# Substitutions in a minibinder against Aquificota superoxide dismutase

The target was superoxide dismutase from Aquificota.

Target sequence: MKKLVLSAVIATSFLFYKGASAHCEVPCGIYNDEMRIHQLQEYILTIEKSMRAIQELSKGLSDPLTLNQVVRWIDNKEKHAKLIQKIVWQYFFTQRVKPVDPKDKEKYKKYLKELELLNKLSFYAMKAKQSISLDVVEKLRETLEAFEEIYFGKEHIEEHHKKHKE

Starting binder sequence: GHHMSRAERRAARRAAIAMNRLKIRVAERYIRLLTKELRKLRAARPTSKKKRRERDDDRRIVLLLLAIFYFGRRMARRDLAAALAQ

All structures were computer models, and every effect on binding was predicted from them rather than measured.

1. The first step changed binder arginine 42 to tryptophan, aspartate 56 to tyrosine and tyrosine 70 to arginine. Predicted affinity increased greatly, and this design became the incumbent, the basis for further substitutions. None of the original three residues had touched the target consistently. With the binder repositioned, Trp42 in its first helix lay against target Leu45 and Arg141 and hydrogen-bonded to Glu138. In the second helix, Tyr56 met target Leu45 and Lys49, while Arg70 formed a salt bridge with target Glu148. Aromatic cover for Leu45 and the new charge pair plausibly helped, although their contributions could not be separated.

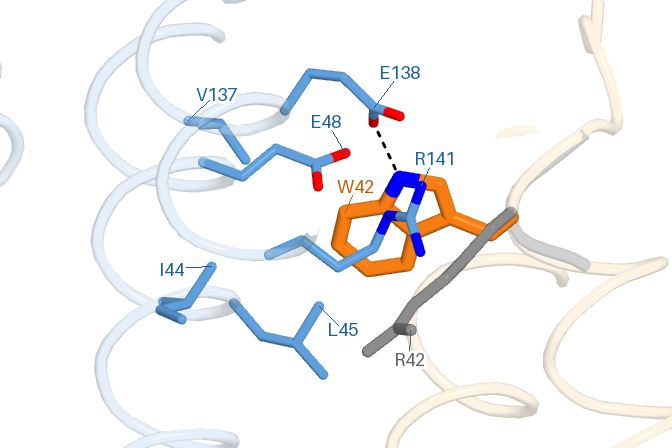
Arginine 42 (gray) to tryptophan (orange), overlaid near target Leu45, Val137, Glu138 and Arg141 (blue). Each close-up shows one of several predicted models, with close polar atoms joined by dashes; the text counts only contacts that most of the models share.

2. Changing threonine 35 to lysine in the first helix gave a better predicted binder, which became the new incumbent. Thr35 had lacked a stable partner, whereas the longer, positive lysine paired with target Glu155, probably explaining the gain. Nearby, binder Ile31 also reached Glu155, although binder Phe71 and Arg74 gave up some packing.

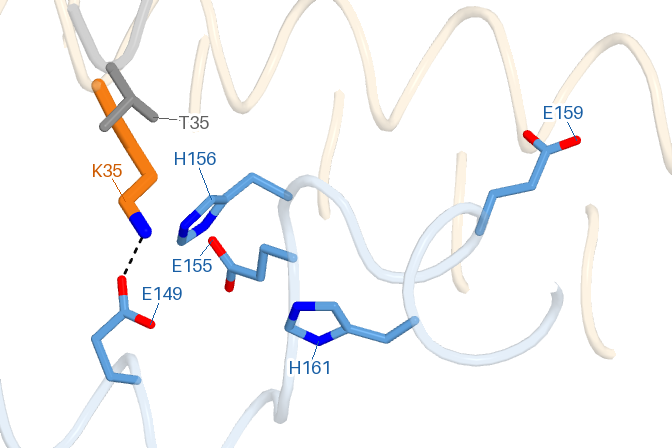
Threonine 35 to lysine, with target Glu149, Glu155, His156 and Glu159.

3. Substitution of glutamate 37 to aspartate was predicted to be very harmful and was discarded. Glu37, in the first helix, had rested against target Met1 and Leu4. Aspartate kept only Leu4, and binder Asp58 also lost Met1. Since the charge was unchanged, the shorter reach was the likely cause.

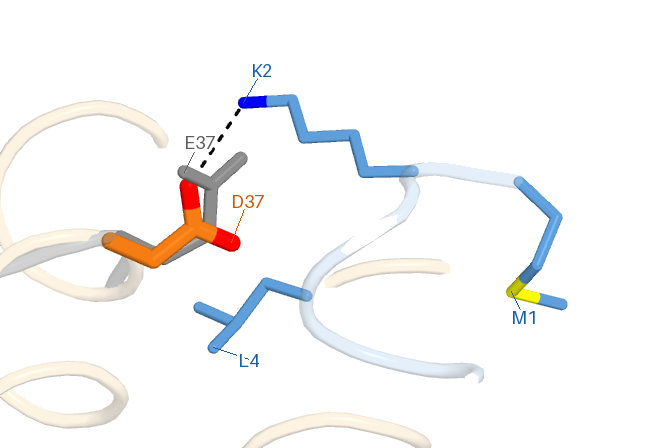
Glutamate 37 to aspartate, with target Met1, Lys2 and Leu4.

4. This step combined isoleucine 31 to leucine, arginine 55 to lysine and arginine 60 to glutamine. The predicted effect was strongly negative, so the incumbent stayed. Ile31 had touched target Glu155, while Arg55 and Arg60 had formed salt bridges with target Glu48 and Glu42, respectively. The variant could not be placed reliably on the target. Weakened charge pairing was a possible cause, but this step implicated no single substitution.

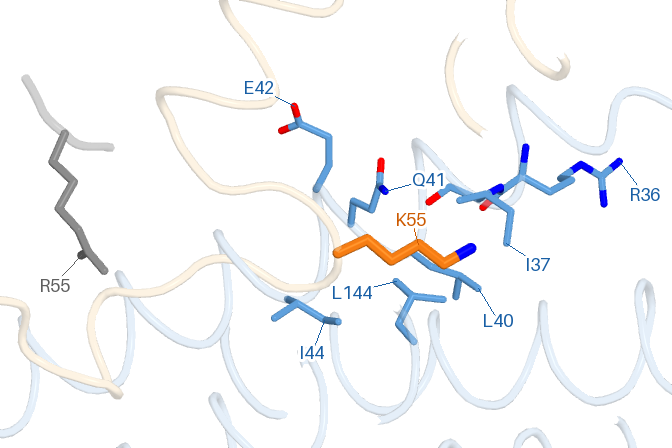
Arginine 55 to lysine, overlaid with target Ile37, Leu40, Gln41 and Glu42 in view.

5. Changing arginine 55 to histidine, arginine 74 to asparagine and arginine 78 to threonine produced a much poorer predicted binder, which was dropped. Along the second helix, Arg55 had paired with target Glu48, Arg74 had engaged target Glu34 and Tyr31, and Arg78 had leaned on target Val26. None of the shorter replacements held a lasting contact, and the binder moved, taking Trp42 off target Leu45 and Val137. The arginines may jointly have fixed its orientation.

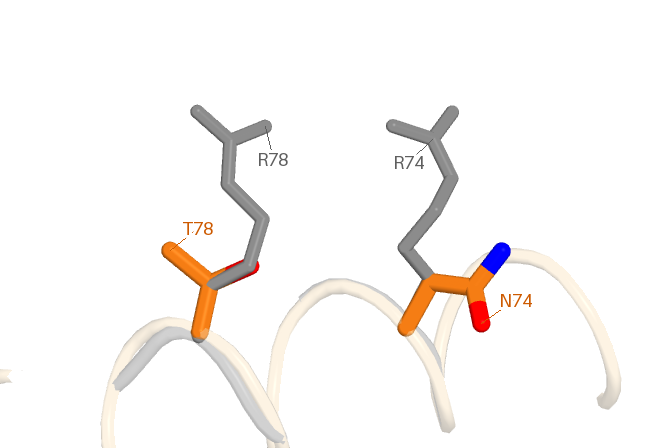
Overlay of arginine 74 to asparagine and arginine 78 to threonine.

6. Tryptophan 42 to arginine and tyrosine 56 to aspartate, both reversions, were combined with arginine 59 to isoleucine. Predicted affinity decreased sharply, and the incumbent was retained. All three outgoing residues had contacted target Leu45, and Arg59 had also paired with target Glu48. No dependable model of the complex emerged. Surrounding a hydrophobic leucine with charged groups in place of aromatic rings may have contributed.

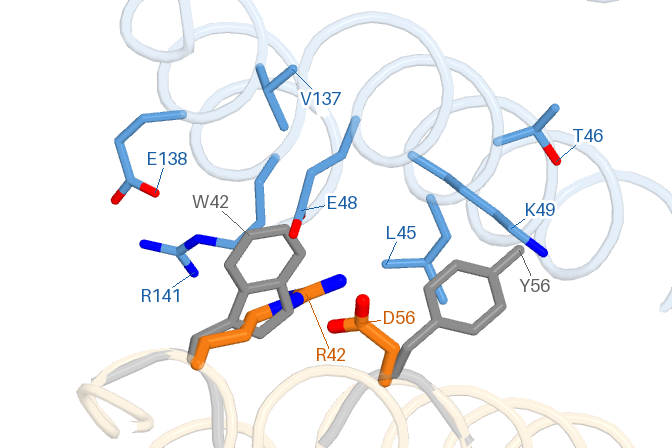
Tryptophan 42 to arginine and tyrosine 56 to aspartate, overlaid near target Leu45, Lys49, Val137 and Arg141.

7. On its own, arginine 60 to glutamine had a large negative predicted effect and was rejected. Arg60 had both lain against target Glu42 and formed a salt bridge with it, which neutral glutamine cannot do. The variant's placement was uncertain, but losing that pair was a reasonable explanation. This substitution could have sufficed for the result of step 4, though the other two were not thereby shown to be harmless.

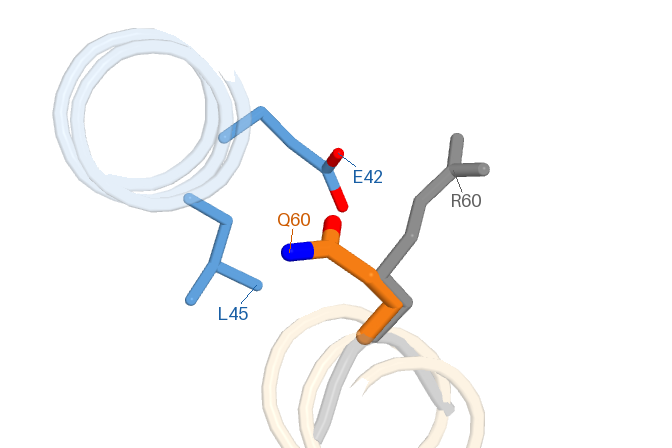
Arginine 60 to glutamine, overlaid near target Glu42 and Leu45.

8. The charge reversal arginine 70 to glutamate was predicted to be severely harmful and was not kept. In the incumbent, Arg70 bridged target Glu148 and Glu155 while touching Glu34 and Phe152. The variant had no trustworthy binding geometry, but a carboxylate among three target glutamates would be expected to suffer repulsion.

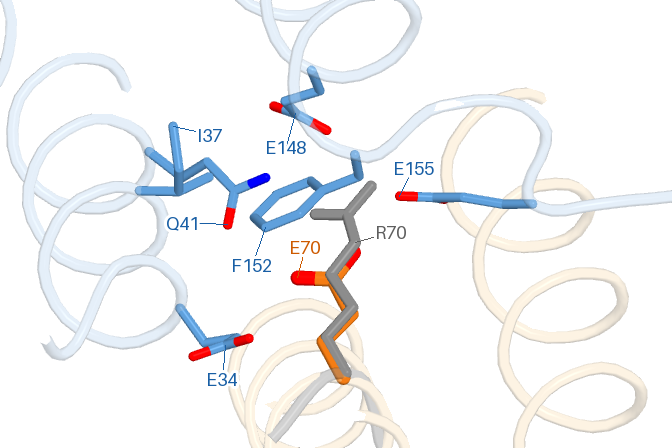
Arginine 70 to glutamate, overlaid near target Glu34, Glu148, Phe152 and Glu155.

9. Returning arginine 70 to tyrosine greatly decreased predicted affinity, leaving the incumbent in place. Tyrosine could in principle pack beside target Phe152, but could not replace the salt bridges to Glu148 and Glu155, and no convincing complex was obtained. The reversion showed that Arg70 mattered in this design, and suggested that merely avoiding a negative charge here was insufficient.

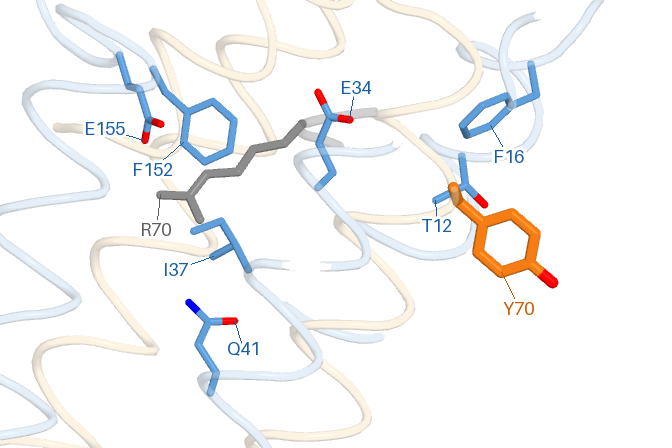
Arginine 70 to tyrosine, overlaid near target Glu34, Ile37, Phe152 and Glu155.

10. With arginine 59 to isoleucine alone, the design was a poorer predicted binder and was set aside. Isoleucine preserved the contact with target Leu45 but gave up the salt bridge to Glu48. Arginine apparently served both, with its aliphatic stem and charged tip. The penalty was smaller than in step 6, suggesting that one or both aromatic reversions had added to that loss.

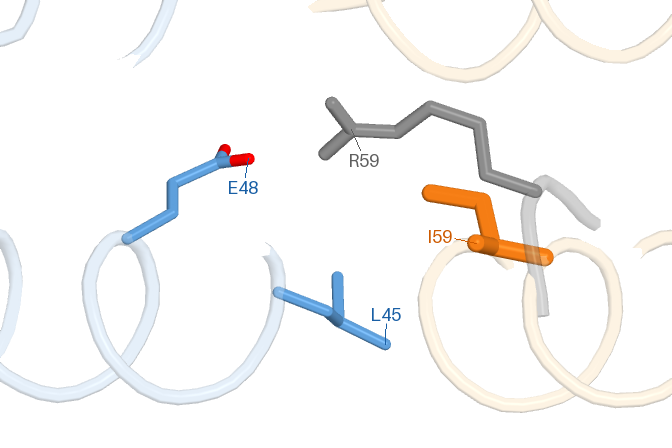
Arginine 59 to isoleucine, with target Leu45 and Glu48.

11. Lysine 23 to glycine, arginine 25 to glutamine and arginine 70 to isoleucine were introduced together. The set was predicted to be very harmful and was discarded. Lys23 had lain across target Phe14 and Leu15 and hydrogen-bonded to the Tyr17 backbone, whereas Arg25 had no regular partner. The new contacts could not be established. Removing the charge at position 70 fitted steps 8 and 9, but glycine may also have cost packing and helix stability.

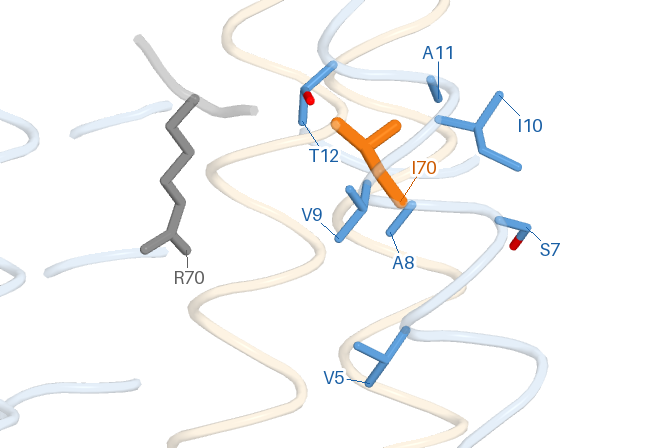
Arginine 70 to isoleucine, overlaid with target Val5, Ala8, Ala11 and Thr12 in view.

12. Predicted affinity fell steeply on changing tryptophan 42 to isoleucine, so tryptophan stayed. Its broad ring had spanned target Leu45, Val137 and Arg141, whereas isoleucine reached only Arg141. The salt bridge from binder Arg55 to target Glu48 also disappeared. Hydrophobicity alone seemed inadequate without the size and shape of the indole.

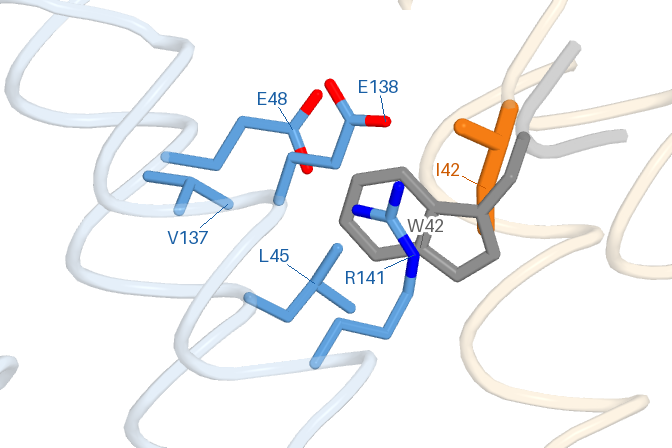
Tryptophan 42 to isoleucine, with target Leu45, Val137 and Arg141.

13. For alanine 67 to leucine in the second helix, the predicted effect was strongly negative, and alanine was retained. Ala67 had sat against target His38. Leucine lost this contact and the binder shifted, separating its Val26 and Ala27 from target Phe14 and Leu15. The space beside His38 was probably too tight for the larger side chain.

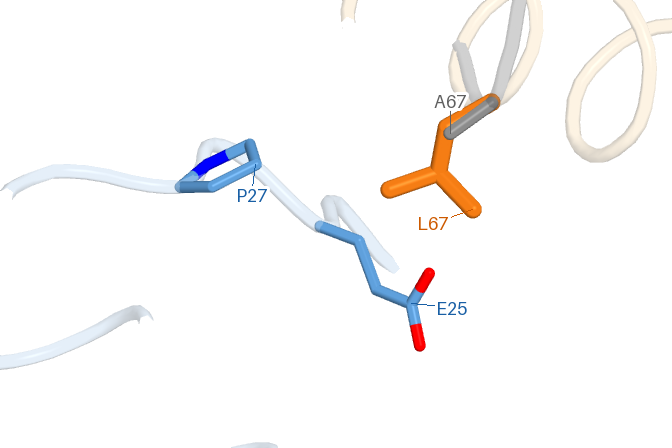
Alanine 67 to leucine, overlaid near target Glu25 and Pro27.

14. Exchanging arginine 74 to lysine yielded a far poorer predicted binder, which was not carried forward. Arg74 had packed and paired with target Glu34 while hydrogen-bonding to the backbone of target Tyr31. The variant's position on the target was unresolved. As lysine kept the charge, the reach and multiple hydrogen-bond donors of arginine probably mattered.

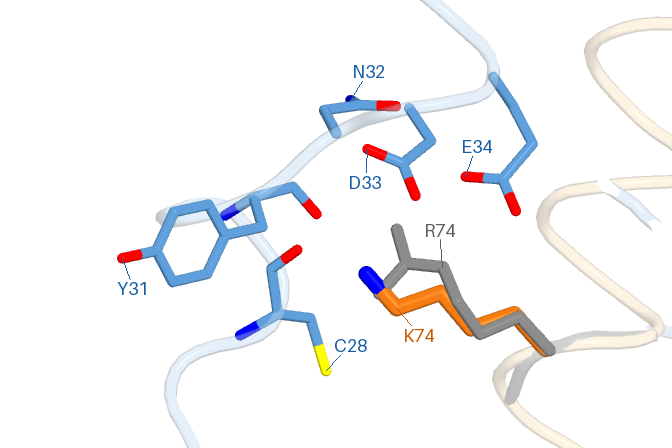
Arginine 74 to lysine, overlaid near target Tyr31, Asn32 and Glu34.

15. At the same position, arginine 74 to asparagine was predicted to be highly harmful and was rejected. Asparagine hydrogen-bonded to target Glu34 but made neither the salt bridge nor the backbone bond to Tyr31. Together with the lysine result, this suggested that the site favored a guanidinium group able to engage both partners.

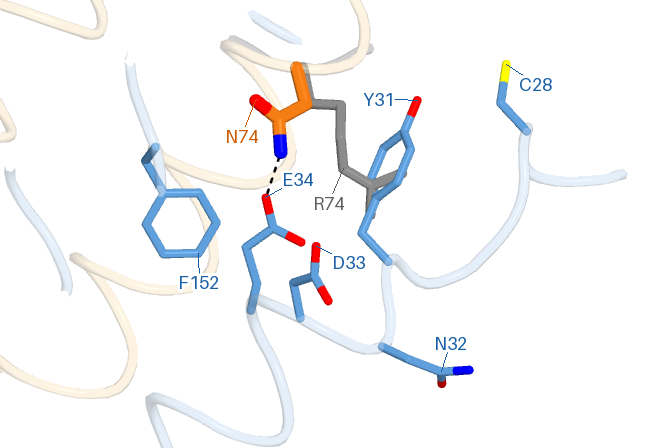
Arginine 74 to asparagine, with target Cys28, Tyr31, Glu34 and Phe152.

16. Changing phenylalanine 71 to histidine caused a large decrease in predicted affinity, and the incumbent stood. Phe71, in the second helix, had nestled among target Phe16, Cys28 and Glu34. The smaller, more polar ring may have suited this partly hydrophobic patch less well, although the model was too uncertain to show its contacts.

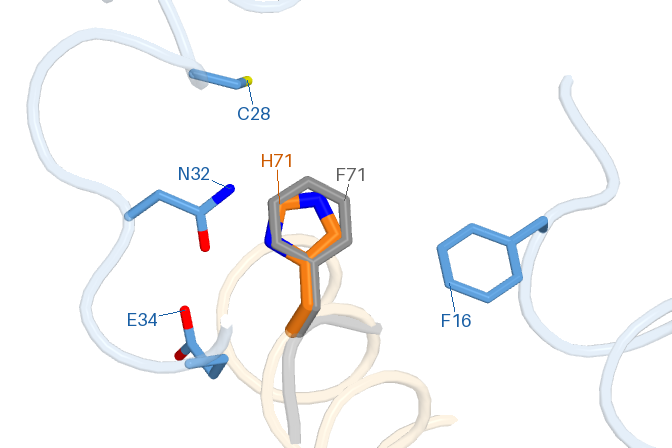
Phenylalanine 71 to histidine, overlaid near target Phe16, Cys28 and Glu34.

17. Substitution of alanine 27 to arginine had a strongly negative predicted effect and was not adopted. Ala27, in the first helix, had fitted against target Leu15. No reliable arrangement was found for the variant, but a long, charged side chain would probably crowd this nonpolar surface.

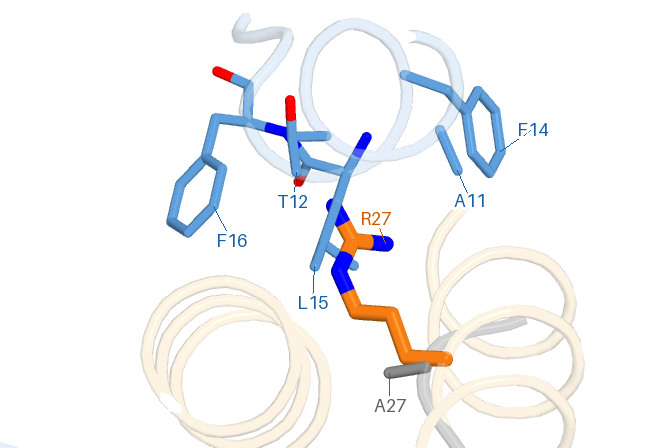
Alanine 27 to arginine, overlaid near target Ala11, Phe14 and Leu15.

The best design overall came from step 2 and was a far better predicted binder than the starting sequence. It carried threonine 35 to lysine, arginine 42 to tryptophan, aspartate 56 to tyrosine and tyrosine 70 to arginine.

Final binder sequence: GHHMSRAERRAARRAAIAMNRLKIRVAERYIRLLKKELRKLWAARPTSKKKRRERYDDRRIVLLLLAIFRFGRRMARRDLAAALAQ

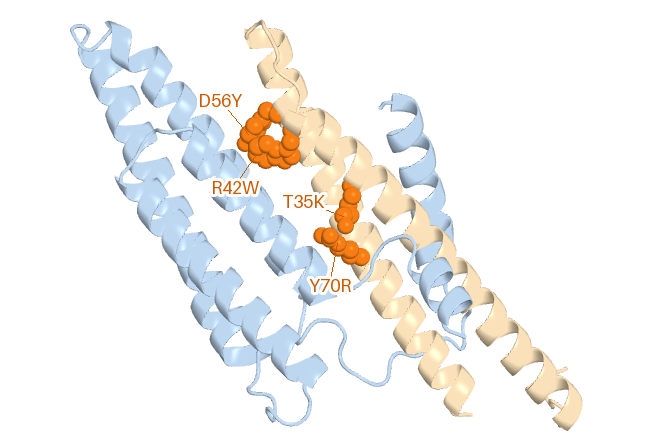
The final complex, with the target in pale blue, the binder in pale orange and the substituted side chains as orange spheres.

Overall, the predictions favored positive side chains facing the target's glutamates: binder Lys35 at Glu155, Arg59 at Glu48, Arg60 at Glu42, Arg70 at Glu148 and Glu155, and specifically arginine at position 74 for Glu34 and the Tyr31 backbone. They also favored large aromatics, with binder Trp42 across target Leu45, Val137 and Arg141, and binder Phe71 beside target Phe16 and Cys28. Binder Tyr56 shared the Leu45 patch but was never tested alone.

The target's largely nonpolar N-terminal helix was covered by binder Tyr30, Leu65, Ile68 and Phe69, which were not varied, and by Glu37, whose length appeared important. Small side chains were preferred at binder positions 27 and 67, opposite target Leu15 and His38. The predictions argued against enlarging those alanines, shortening Glu37, shrinking Trp42 or Phe71, and neutralizing or reversing the charges paired with the target's glutamates.